User: How can an antibody cover a largely helical surface where oily side chains lie among polar ones that need hydrogen-bond partners? The target is a PqqD family protein of the HPr-rel-A system, from Nitrosomonadaceae.

Target sequence: MSTHSFWQSNNFQTLLIEDWGDEYTVFQPDSGKTHYLNQMSMHILSFLNQHSASVFDISSHLGEQFEQNSDKEFQQNIQKILYHLDALGLIKKVK

Starting antibody Fv: VH: EVTLKESGPALVKPTQTLTLTCTFSGFSLRKALNGVGWIRQPPGKALEWLANITPLDRKEYNPSLKNRLTISKDTSKNQVVLTMTNMDPVDTATYYCARAYIYGFDVWGQGTMVTVSS VL: DIQMTQSPSSLSASVGDRVTITCLASEDIGLALAWYQQKPGKAPKLLIYAASRLQSGVPSRFSGSGSGTDYTLTISSLQPEDFATYYCQQYNVYPWTFGGGTKVEIK

The two are predicted to dock like this:
């Protein structure tokens, strides 16, 4: 688990997304699957659209948005979200 | 209901800096996928994308104008500000702000006409 | 940069006609294509997103199709309120780019 790993969204522009207020439904045409993402996961996914970033960069921007310290615990939570999004095929590791 | 409104000067002299404010309601830059973009349209001509800004402060600029454009946001005031330096008569256009949602620009302001002349 | 070429630049049609407007991207844009309608003195209005999905509140006579580099907007039966200028726009990669527009006029 390296804070220097870089992530990027897979084909974000092809996703079909509905905003339900507290959550989003995300349909992937490639897999035919629908996923439910909360606000933080959606922020991460959209931040990585055509933009590669590290856990450090993501945590810094999210810390400002959610008024949280970008400490090690926060970074670890973000990393868990990244691994989940990767498992869903919504993001990929680059480099 | 989502609405956006542009405000700023109608007349700018060559070389001056243009500052436009987009004030919006019905959505927040605290939510994912909500962004604001700026587009201009010279009289009788096609639309031209200028810049986008997102909730996590990702900023994207038209590379042909990148050195002249600055976009910023004030999330608590529901405002986005565009500045454009060194204005020239060819920059005369209607300037729009629009919500840059996940599929392009889904709601547009009415636009504000900016004339650049002596 | 992805260049968007619309054709025709203008057309004349009668109420009830089927109208087709094409948009050609210089590279594959993966269905990240929007269509806008603009009436004189008004802001553009989103009609179609994701190449074929109809925006809420838009009449069903509007439809979009295409993939890769070739995209089409169709109006199945032209109505008086459809006389306007139509723009395509890709949002696949930055910079986002618009087509040159297609003006639909009364014959």
């Amino acid at each position: 688990m390296s804070t220097h790993s870089f992530w990027q969204s897979n084909n974000f522009q092809t996703l079909l997304i509905e905003d339900w207020g507290d959550e989003y439904t995300v349909f992937q045409p490639d897999s035919g699957k629908t996923h439910y993402l909360n606000q933080m996961s959606m922020h991460i996914l959209s931040f990585l659209n055509q933009h590669s970033a590290s856990v450090f960069d993501i945590s810094s921007h999210l810390g400002e948005q959610f008024e949280q310290n970008s400490d090690k615990e926060f970074q670890q939570n973000i990393q868990k979200i990244l691994y989940h999004l990767d498992a869903l095929g919504l993001i990929k590791k680059v480099k | 209901e989502v609405t956006l409104k542009e405000s700023g000067p109608a007349l700018v002299k060559p070389t001056q800096t243009l500052t436009l404010t987009c004030t919006f309601s019905g959505f927040s830059l605290r939510k994912a996928l909500n962004g604001v973009g700026w587009i201009r349209q010279p009289p009788g001509k096609a639309l031209e994308w200028l810049a986008n800004i997102t909730p996590l402060d990702r900023k994207e600029y038209n590379p042909s104008l990148k050195n002249r454009l600055t976009i910023s946001k004030d999330t608590s005031k529901n405002q986005v500000v565009l500045t454009m330096t060194n204005m020239d008569p060819v920059d005369t256009a209607t300037y729009y702000c629009a919500r840059a949602y996940i599929y392009g620009f889904d709601v547009w302001g009415q636009g504000t006409m900016v004339t650049v002349s002596s | 940069d992805i260049q968007m070429t619309q054709s025709p630049s203008s057309l004349s049609a009668s109420v009830g006609d089927r109208v087709t407007i094409t948009c050609l991207a210089s590279e594959d844009i993966g269905l990240a294509l929007a269509w806008y309608q603009q009436k004189p003195g008004k802001a553009p209005k989103l009609l179609i997103y994701a190449a074929s999905r109809l925006q809420s509140g838009v009449p069903s006579r509007f439809s979009g199709s295409g993939s890769g580099t070739d995209y089409t907007l169709t109006i199945s039966s032209l109505q008086p309120e459809d006389f306007a200028t139509y723009y395509c726009q890709q949002y696949n990669v930055y910079p986002w780019t618009f087509g040159g527009g297609t003006k639909v006029e009364i014959k």

Model: It has to match both kinds of chemistry. Every structure and binding effect here is a prediction model's presumably sensible guess, and none is measured. Numbering is sequential along each chain; antibody residues are marked heavy or light, and the rest are the target's. Each candidate is compared with the template, the best design so far.

User: What comes of histidine in place of heavy Lys31, asparagine in place of heavy Pro55 and isoleucine in place of heavy Tyr103?

Model: They are predicted to be very damaging. No reliable pose emerges, but the original residues form a salt bridge to Asp19, pack against His43 and hydrogen-bond to the Leu15 and Ile17 backbone, respectively, so several anchors are at risk.

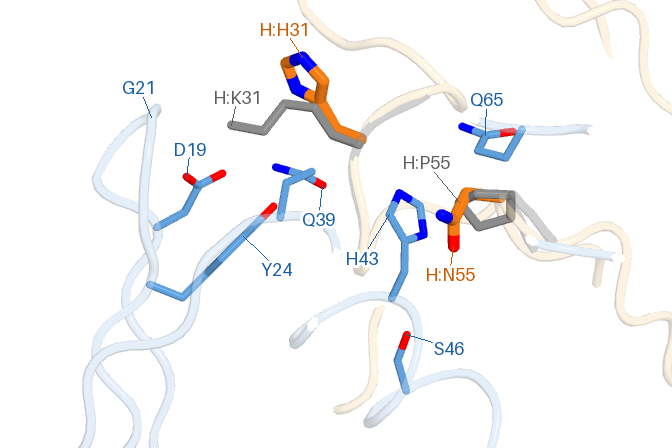
The heavy His31 and Asn55 replacements, overlaid on the template's pose, with old side chains gray, new ones orange, and target residues including Asp19 and His43 blue. Throughout, dashed lines are the polar contacts of just the one model drawn; only those that persist from model to model count as bonds in the text.

User: And tryptophan in place of heavy Leu56, with serine in place of heavy Arg58?

Model: That ranks far worse, with no dependable pose. Heavy Leu56 nestles among His43, Phe47 and Leu62, where tryptophan may be too bulky, and serine probably cannot reach Phe47 and His51 as arginine does.

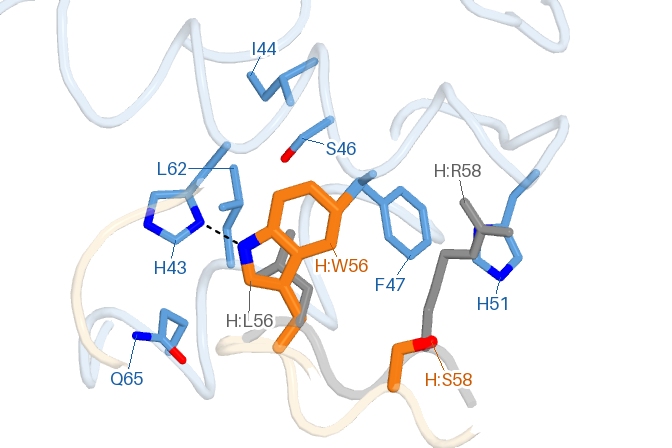
The heavy Trp56 and Ser58 replacements, with target His43, Phe47 and His51.

User: What about proline in place of heavy Ala32 and isoleucine in place of heavy Arg58?

Model: This candidate ranks better and becomes the template. In CDR-H1, proline exchanges alanine's backbone hydrogen bonds for packing across Tyr24, Gln39, Met42 and His43. In CDR-H2, isoleucine drops arginine's hydrogen bonds but still lies against Phe47 and His51. Nonpolar fit may outweigh the lost bonds, though neither replacement is isolated.

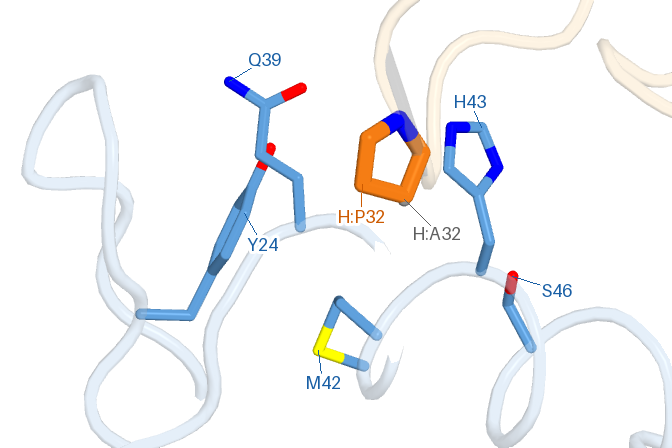
Proline in place of heavy Ala32, with target Tyr24, Met42 and His43.

User: Serine in place of heavy Arg30, aspartate in place of heavy Leu56 and asparagine in place of heavy Tyr103?

Model: The combination is inferior by the score. Aspartate hydrogen-bonds to His43 but abandons leucine's hydrophobic contacts. Serine loses a backbone bond to His43, and asparagine loses tyrosine's bonds to Leu15 and Ile17.

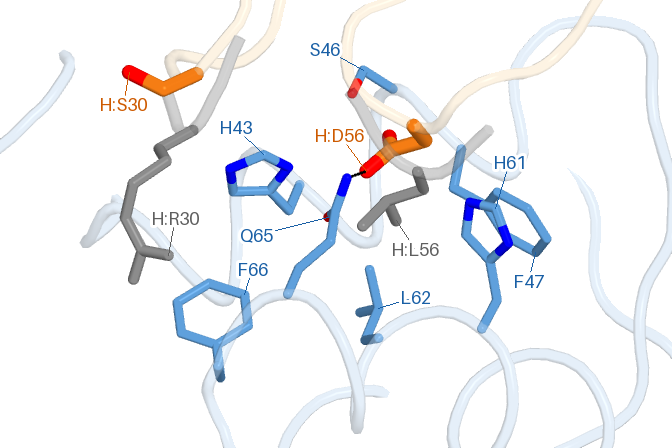
The heavy Asp56 and Ser30 replacements, with target His43, Phe47 and Leu62.

User: How does isoleucine in place of heavy Leu33 fare, with asparagine in place of heavy Tyr101?

Model: It ranks worse, despite new contacts elsewhere. Isoleucine keeps Met42 but loses Tyr24, perhaps because it branches nearer the backbone. Asparagine gives up only a faint touch on Asp19.

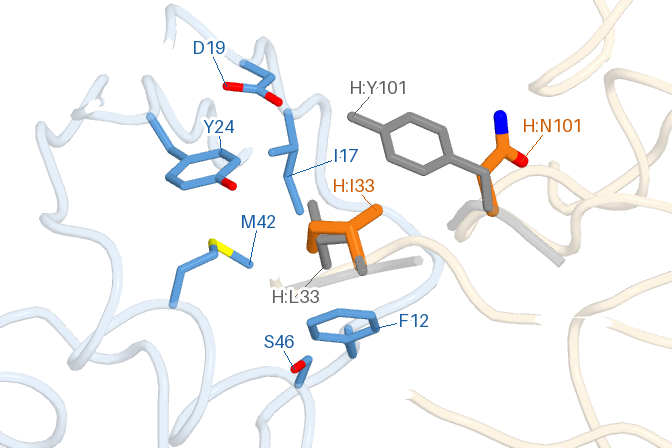
The heavy Ile33 and Asn101 replacements, with target Asp19, Tyr24 and Met42.

User: Valine in place of heavy Pro32, isoleucine in place of heavy Leu33 and phenylalanine in place of heavy Leu56?

Model: These are far inferior by the score. The pose is uncertain, but reshaping the contacts around both Met42 and Phe47 plausibly spoils the fit.

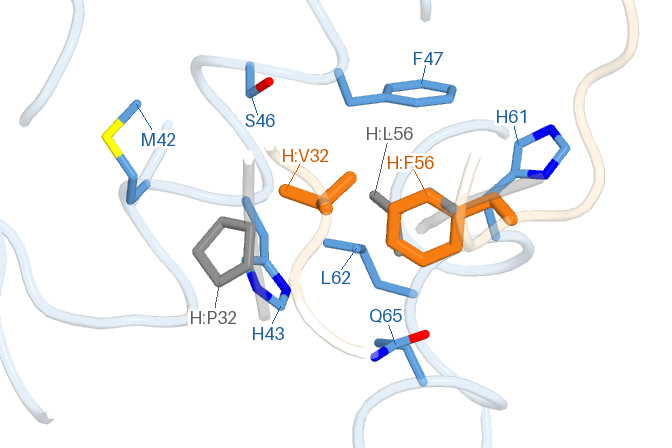
The heavy Phe56 and Val32 replacements, with target Met42, His43 and Phe47.

User: What if phenylalanine in place of heavy Leu56 accompanies aspartate in place of heavy Ile58?

Model: That is predicted to be damaging. The ring keeps Phe47 but meets Ser46 and His61 instead of His43, Leu62, Gln65 and Phe66. Aspartate hydrogen-bonds to His51, surrendering isoleucine's packing.

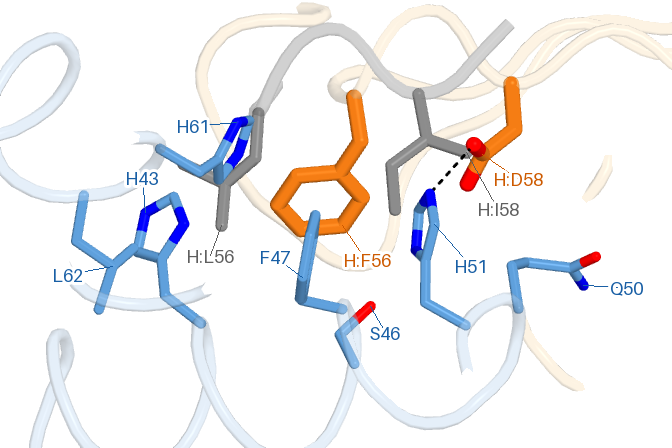
The heavy Phe56 and Asp58 replacements, with target Phe47, His51 and His61.

User: Leucine in place of both heavy Pro55 and heavy Ile58?

Model: The pair ranks worse. Heavy Leu55 rests on His43, which proline only grazes, while heavy Leu58 holds Phe47 but loses His51. Either could be responsible.

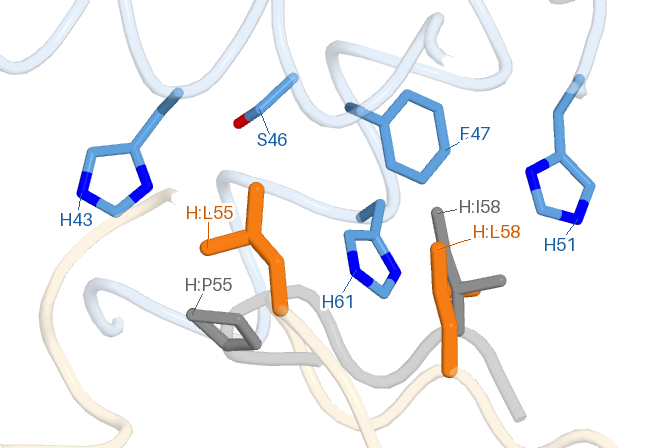
The heavy Leu55 and Leu58 replacements, with target His43, Phe47 and His51.

User: Glutamine in place of heavy Pro32, methionine in place of heavy Leu56 and asparagine in place of light Ala32?

Model: They are predicted to be severely damaging, and the new contacts cannot be trusted. Flexible chains may fit poorly where proline and leucine flank His43, and asparagine may crowd Gln13, alanine's partner.

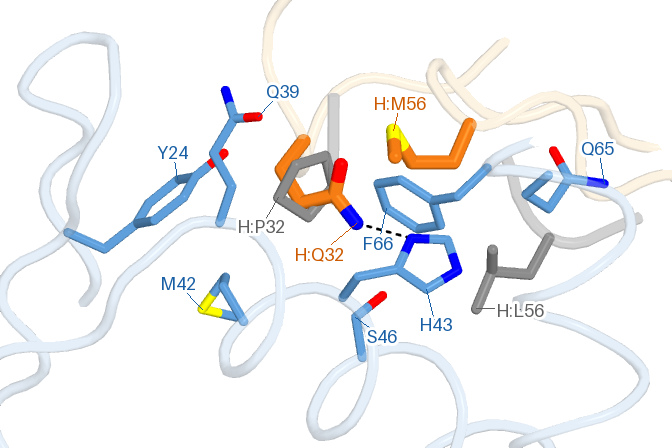
The heavy Gln32 and Met56 replacements, with target Tyr24, His43 and Phe66.

User: How about serine in place of heavy Arg30 with phenylalanine in place of heavy Leu56?

Model: This is inferior by the score. Serine loses the backbone bond to His43, and phenylalanine again misses Leu62, Gln65 and Phe66, suggesting that hydrophobicity without leucine's shape is insufficient.

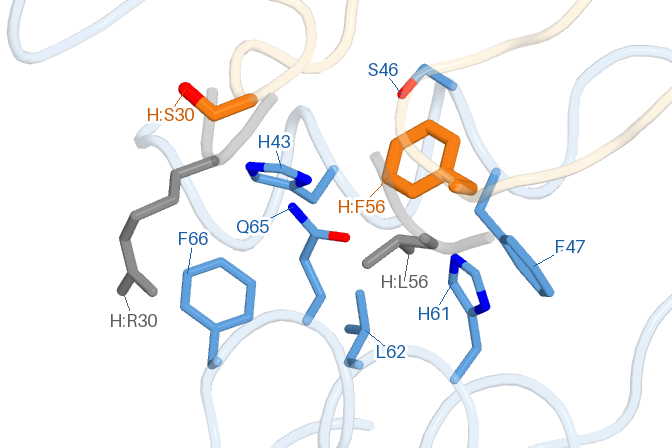
The heavy Phe56 and Ser30 replacements, with target His43, Leu62 and Phe66.

User: Threonine in place of heavy Pro55 and glutamate in place of heavy Asp57?

Model: They are predicted to be tolerated, ranking about level, so the template stays. Before and after, these positions only skim the surface around His43 and Gln65, which may explain the indifference.

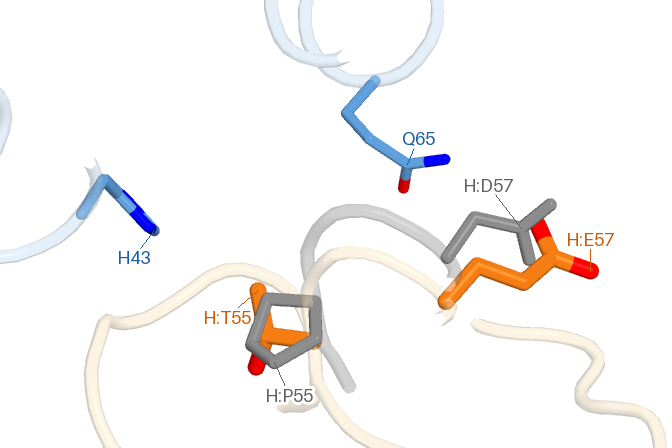
The heavy Thr55 and Glu57 replacements, with target His43 and Gln65.

User: Isoleucine in place of heavy Leu56, lysine in place of heavy Asp57 and phenylalanine in place of light Tyr91?

Model: This candidate ranks worse. Isoleucine retains only Phe47 and Gln65 among leucine's partners, and lysine finds no lasting contact. Phenylalanine preserves tyrosine's contacts, so the heavy replacements seem the likelier cause.

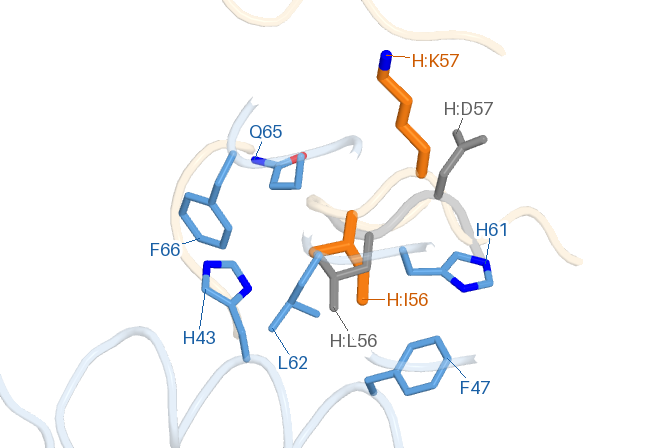
The heavy Ile56 and Lys57 replacements, with target Phe47, Leu62 and Gln65.

User: Leucine in place of heavy Ile58, asparagine in place of light Gly30 and lysine in place of light Val93?

Model: Together they are predicted to be advantageous, and all enter the template. In CDR-L1, asparagine hydrogen-bonds to Asn11, whereas glycine merely brushes Thr14. Leucine here keeps both Phe47 and His51, and lysine, like valine, hardly meets Gln50. The new bond may contribute, although light Asn92 loses one to Gln50.

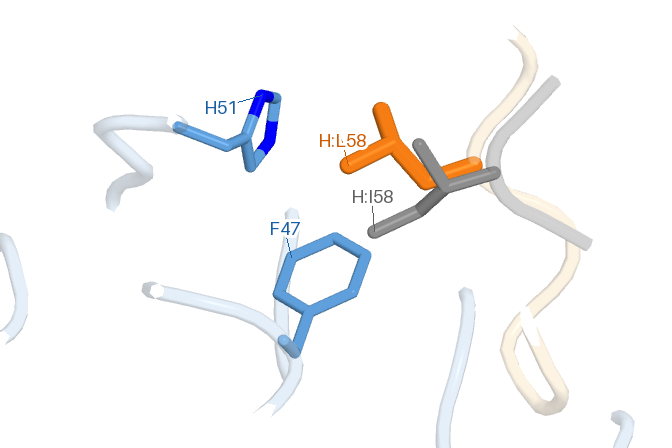
Leucine in place of heavy Ile58, with target Phe47 and His51.

User: What follows from asparagine in place of both heavy Tyr103 and light Tyr91?

Model: The result is superior by the score and becomes the template. Local contacts do not explain it: heavy Asn103 loses the bond to Leu15, and light Asn91 simply keeps a backbone bond to Gln50. The interface may resettle, since heavy Leu56 gains packing against Phe66, heavy Lys73 bonds to Gln65 and light Asn30 bonds to Gln13.

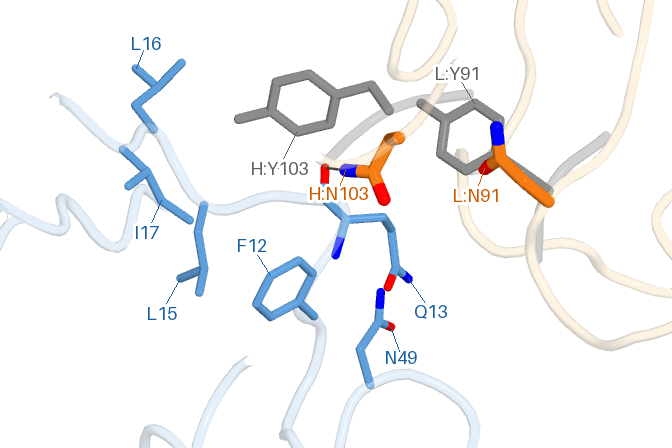
The heavy Asn103 and light Asn91 replacements, with target Phe12, Gln13 and Leu15.

User: Serine in place of heavy Arg30 and arginine in place of light Asn30?

Model: That ranks worse. Serine again lacks the backbone bond to His43, and arginine forfeits asparagine's bonds to Asn11 and Gln13, perhaps being too long for that polar edge.

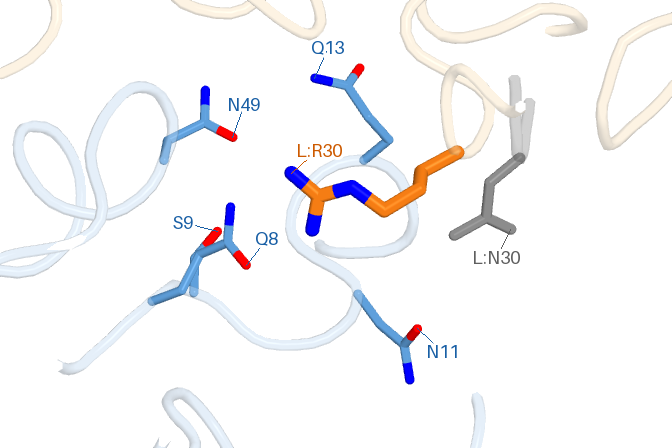
Arginine in place of light Asn30, with target Gln8, Asn11 and Gln13.

User: And tyrosine in place of heavy Asp57, with glutamate in place of light Leu31?

Model: The pair is far inferior by the score. Tyrosine leans on Glu64 instead of Gln65, glutamate loses leucine's slight contact with Gln13 and Thr14, and heavy Leu56 leaves Phe66. These modest shifts do not fully explain so large a drop.

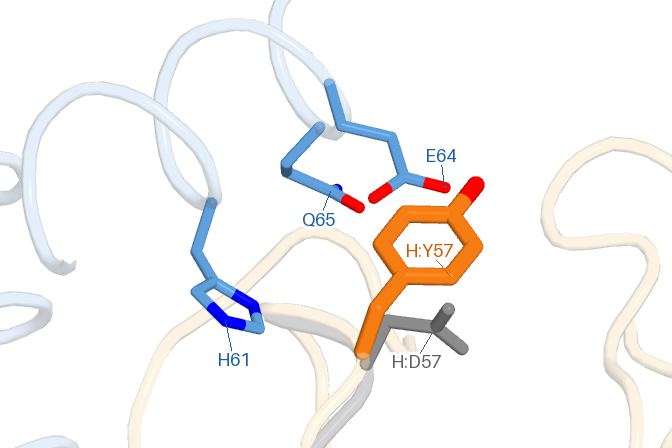
Tyrosine in place of heavy Asp57, with target His61, Glu64 and Gln65.

User: Leucine in place of heavy Pro32, isoleucine in place of light Ala32 and glutamate in place of light Asn92?

Model: This ranks far worse and yields no credible pose. Larger side chains may overfill proline's seat by Tyr24 and Met42 and alanine's against Gln13, while glutamate adds charge where asparagine skirts Gln13 and Gln50.

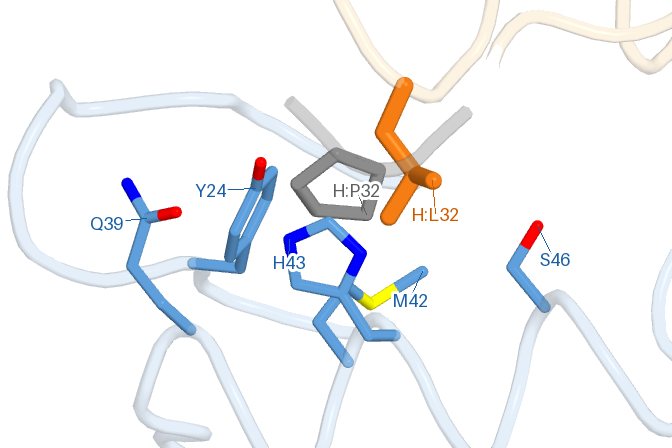
Leucine in place of heavy Pro32, with target Tyr24, Met42 and His43.

User: Which design is best overall?

Model: The template carrying heavy Pro32, Leu58 and Asn103 with light Asn30, Asn91 and Lys93. It ranks far better than the start, and its interface is confidently predicted.

Its sequence: VH: EVTLKESGPALVKPTQTLTLTCTFSGFSLRKPLNGVGWIRQPPGKALEWLANITPLDLKEYNPSLKNRLTISKDTSKNQVVLTMTNMDPVDTATYYCARAYINGFDVWGQGTMVTVSS VL: DIQMTQSPSSLSASVGDRVTITCLASEDINLALAWYQQKPGKAPKLLIYAASRLQSGVPSRFSGSGSGTDYTLTISSLQPEDFATYYCQQNNKYPWTFGGGTKVEIK

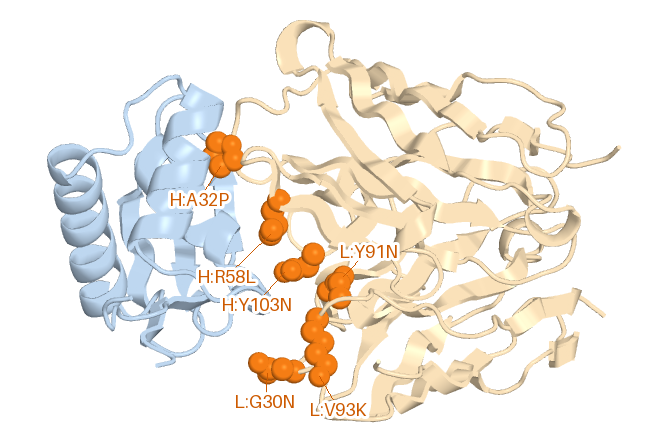
The whole complex, with the target pale blue, the antibody pale orange and side chains that differ from the start as orange spheres.

User: What does this target want from a binder?

Model: The predictions favor a compact nonpolar core: heavy Pro32 and Leu33 against Tyr24 and Met42, heavy Leu56 among His43, Phe47, Leu62 and Phe66, and leucine or isoleucine at heavy position 58 by His51. Around it they favor polar partners, with heavy Lys31 pairing with Asp19, heavy Arg30 keeping a backbone bond to His43, light Asn30 bonding to Asn11 and Gln13, and CDR-L3 holding Gln50.

They disfavor candidates with larger residues at heavy position 32, serine at heavy position 30, isoleucine at heavy position 33, or aromatic, charged or differently shaped side chains at heavy position 56. Because the replacements come in groups, each preference remains an inference.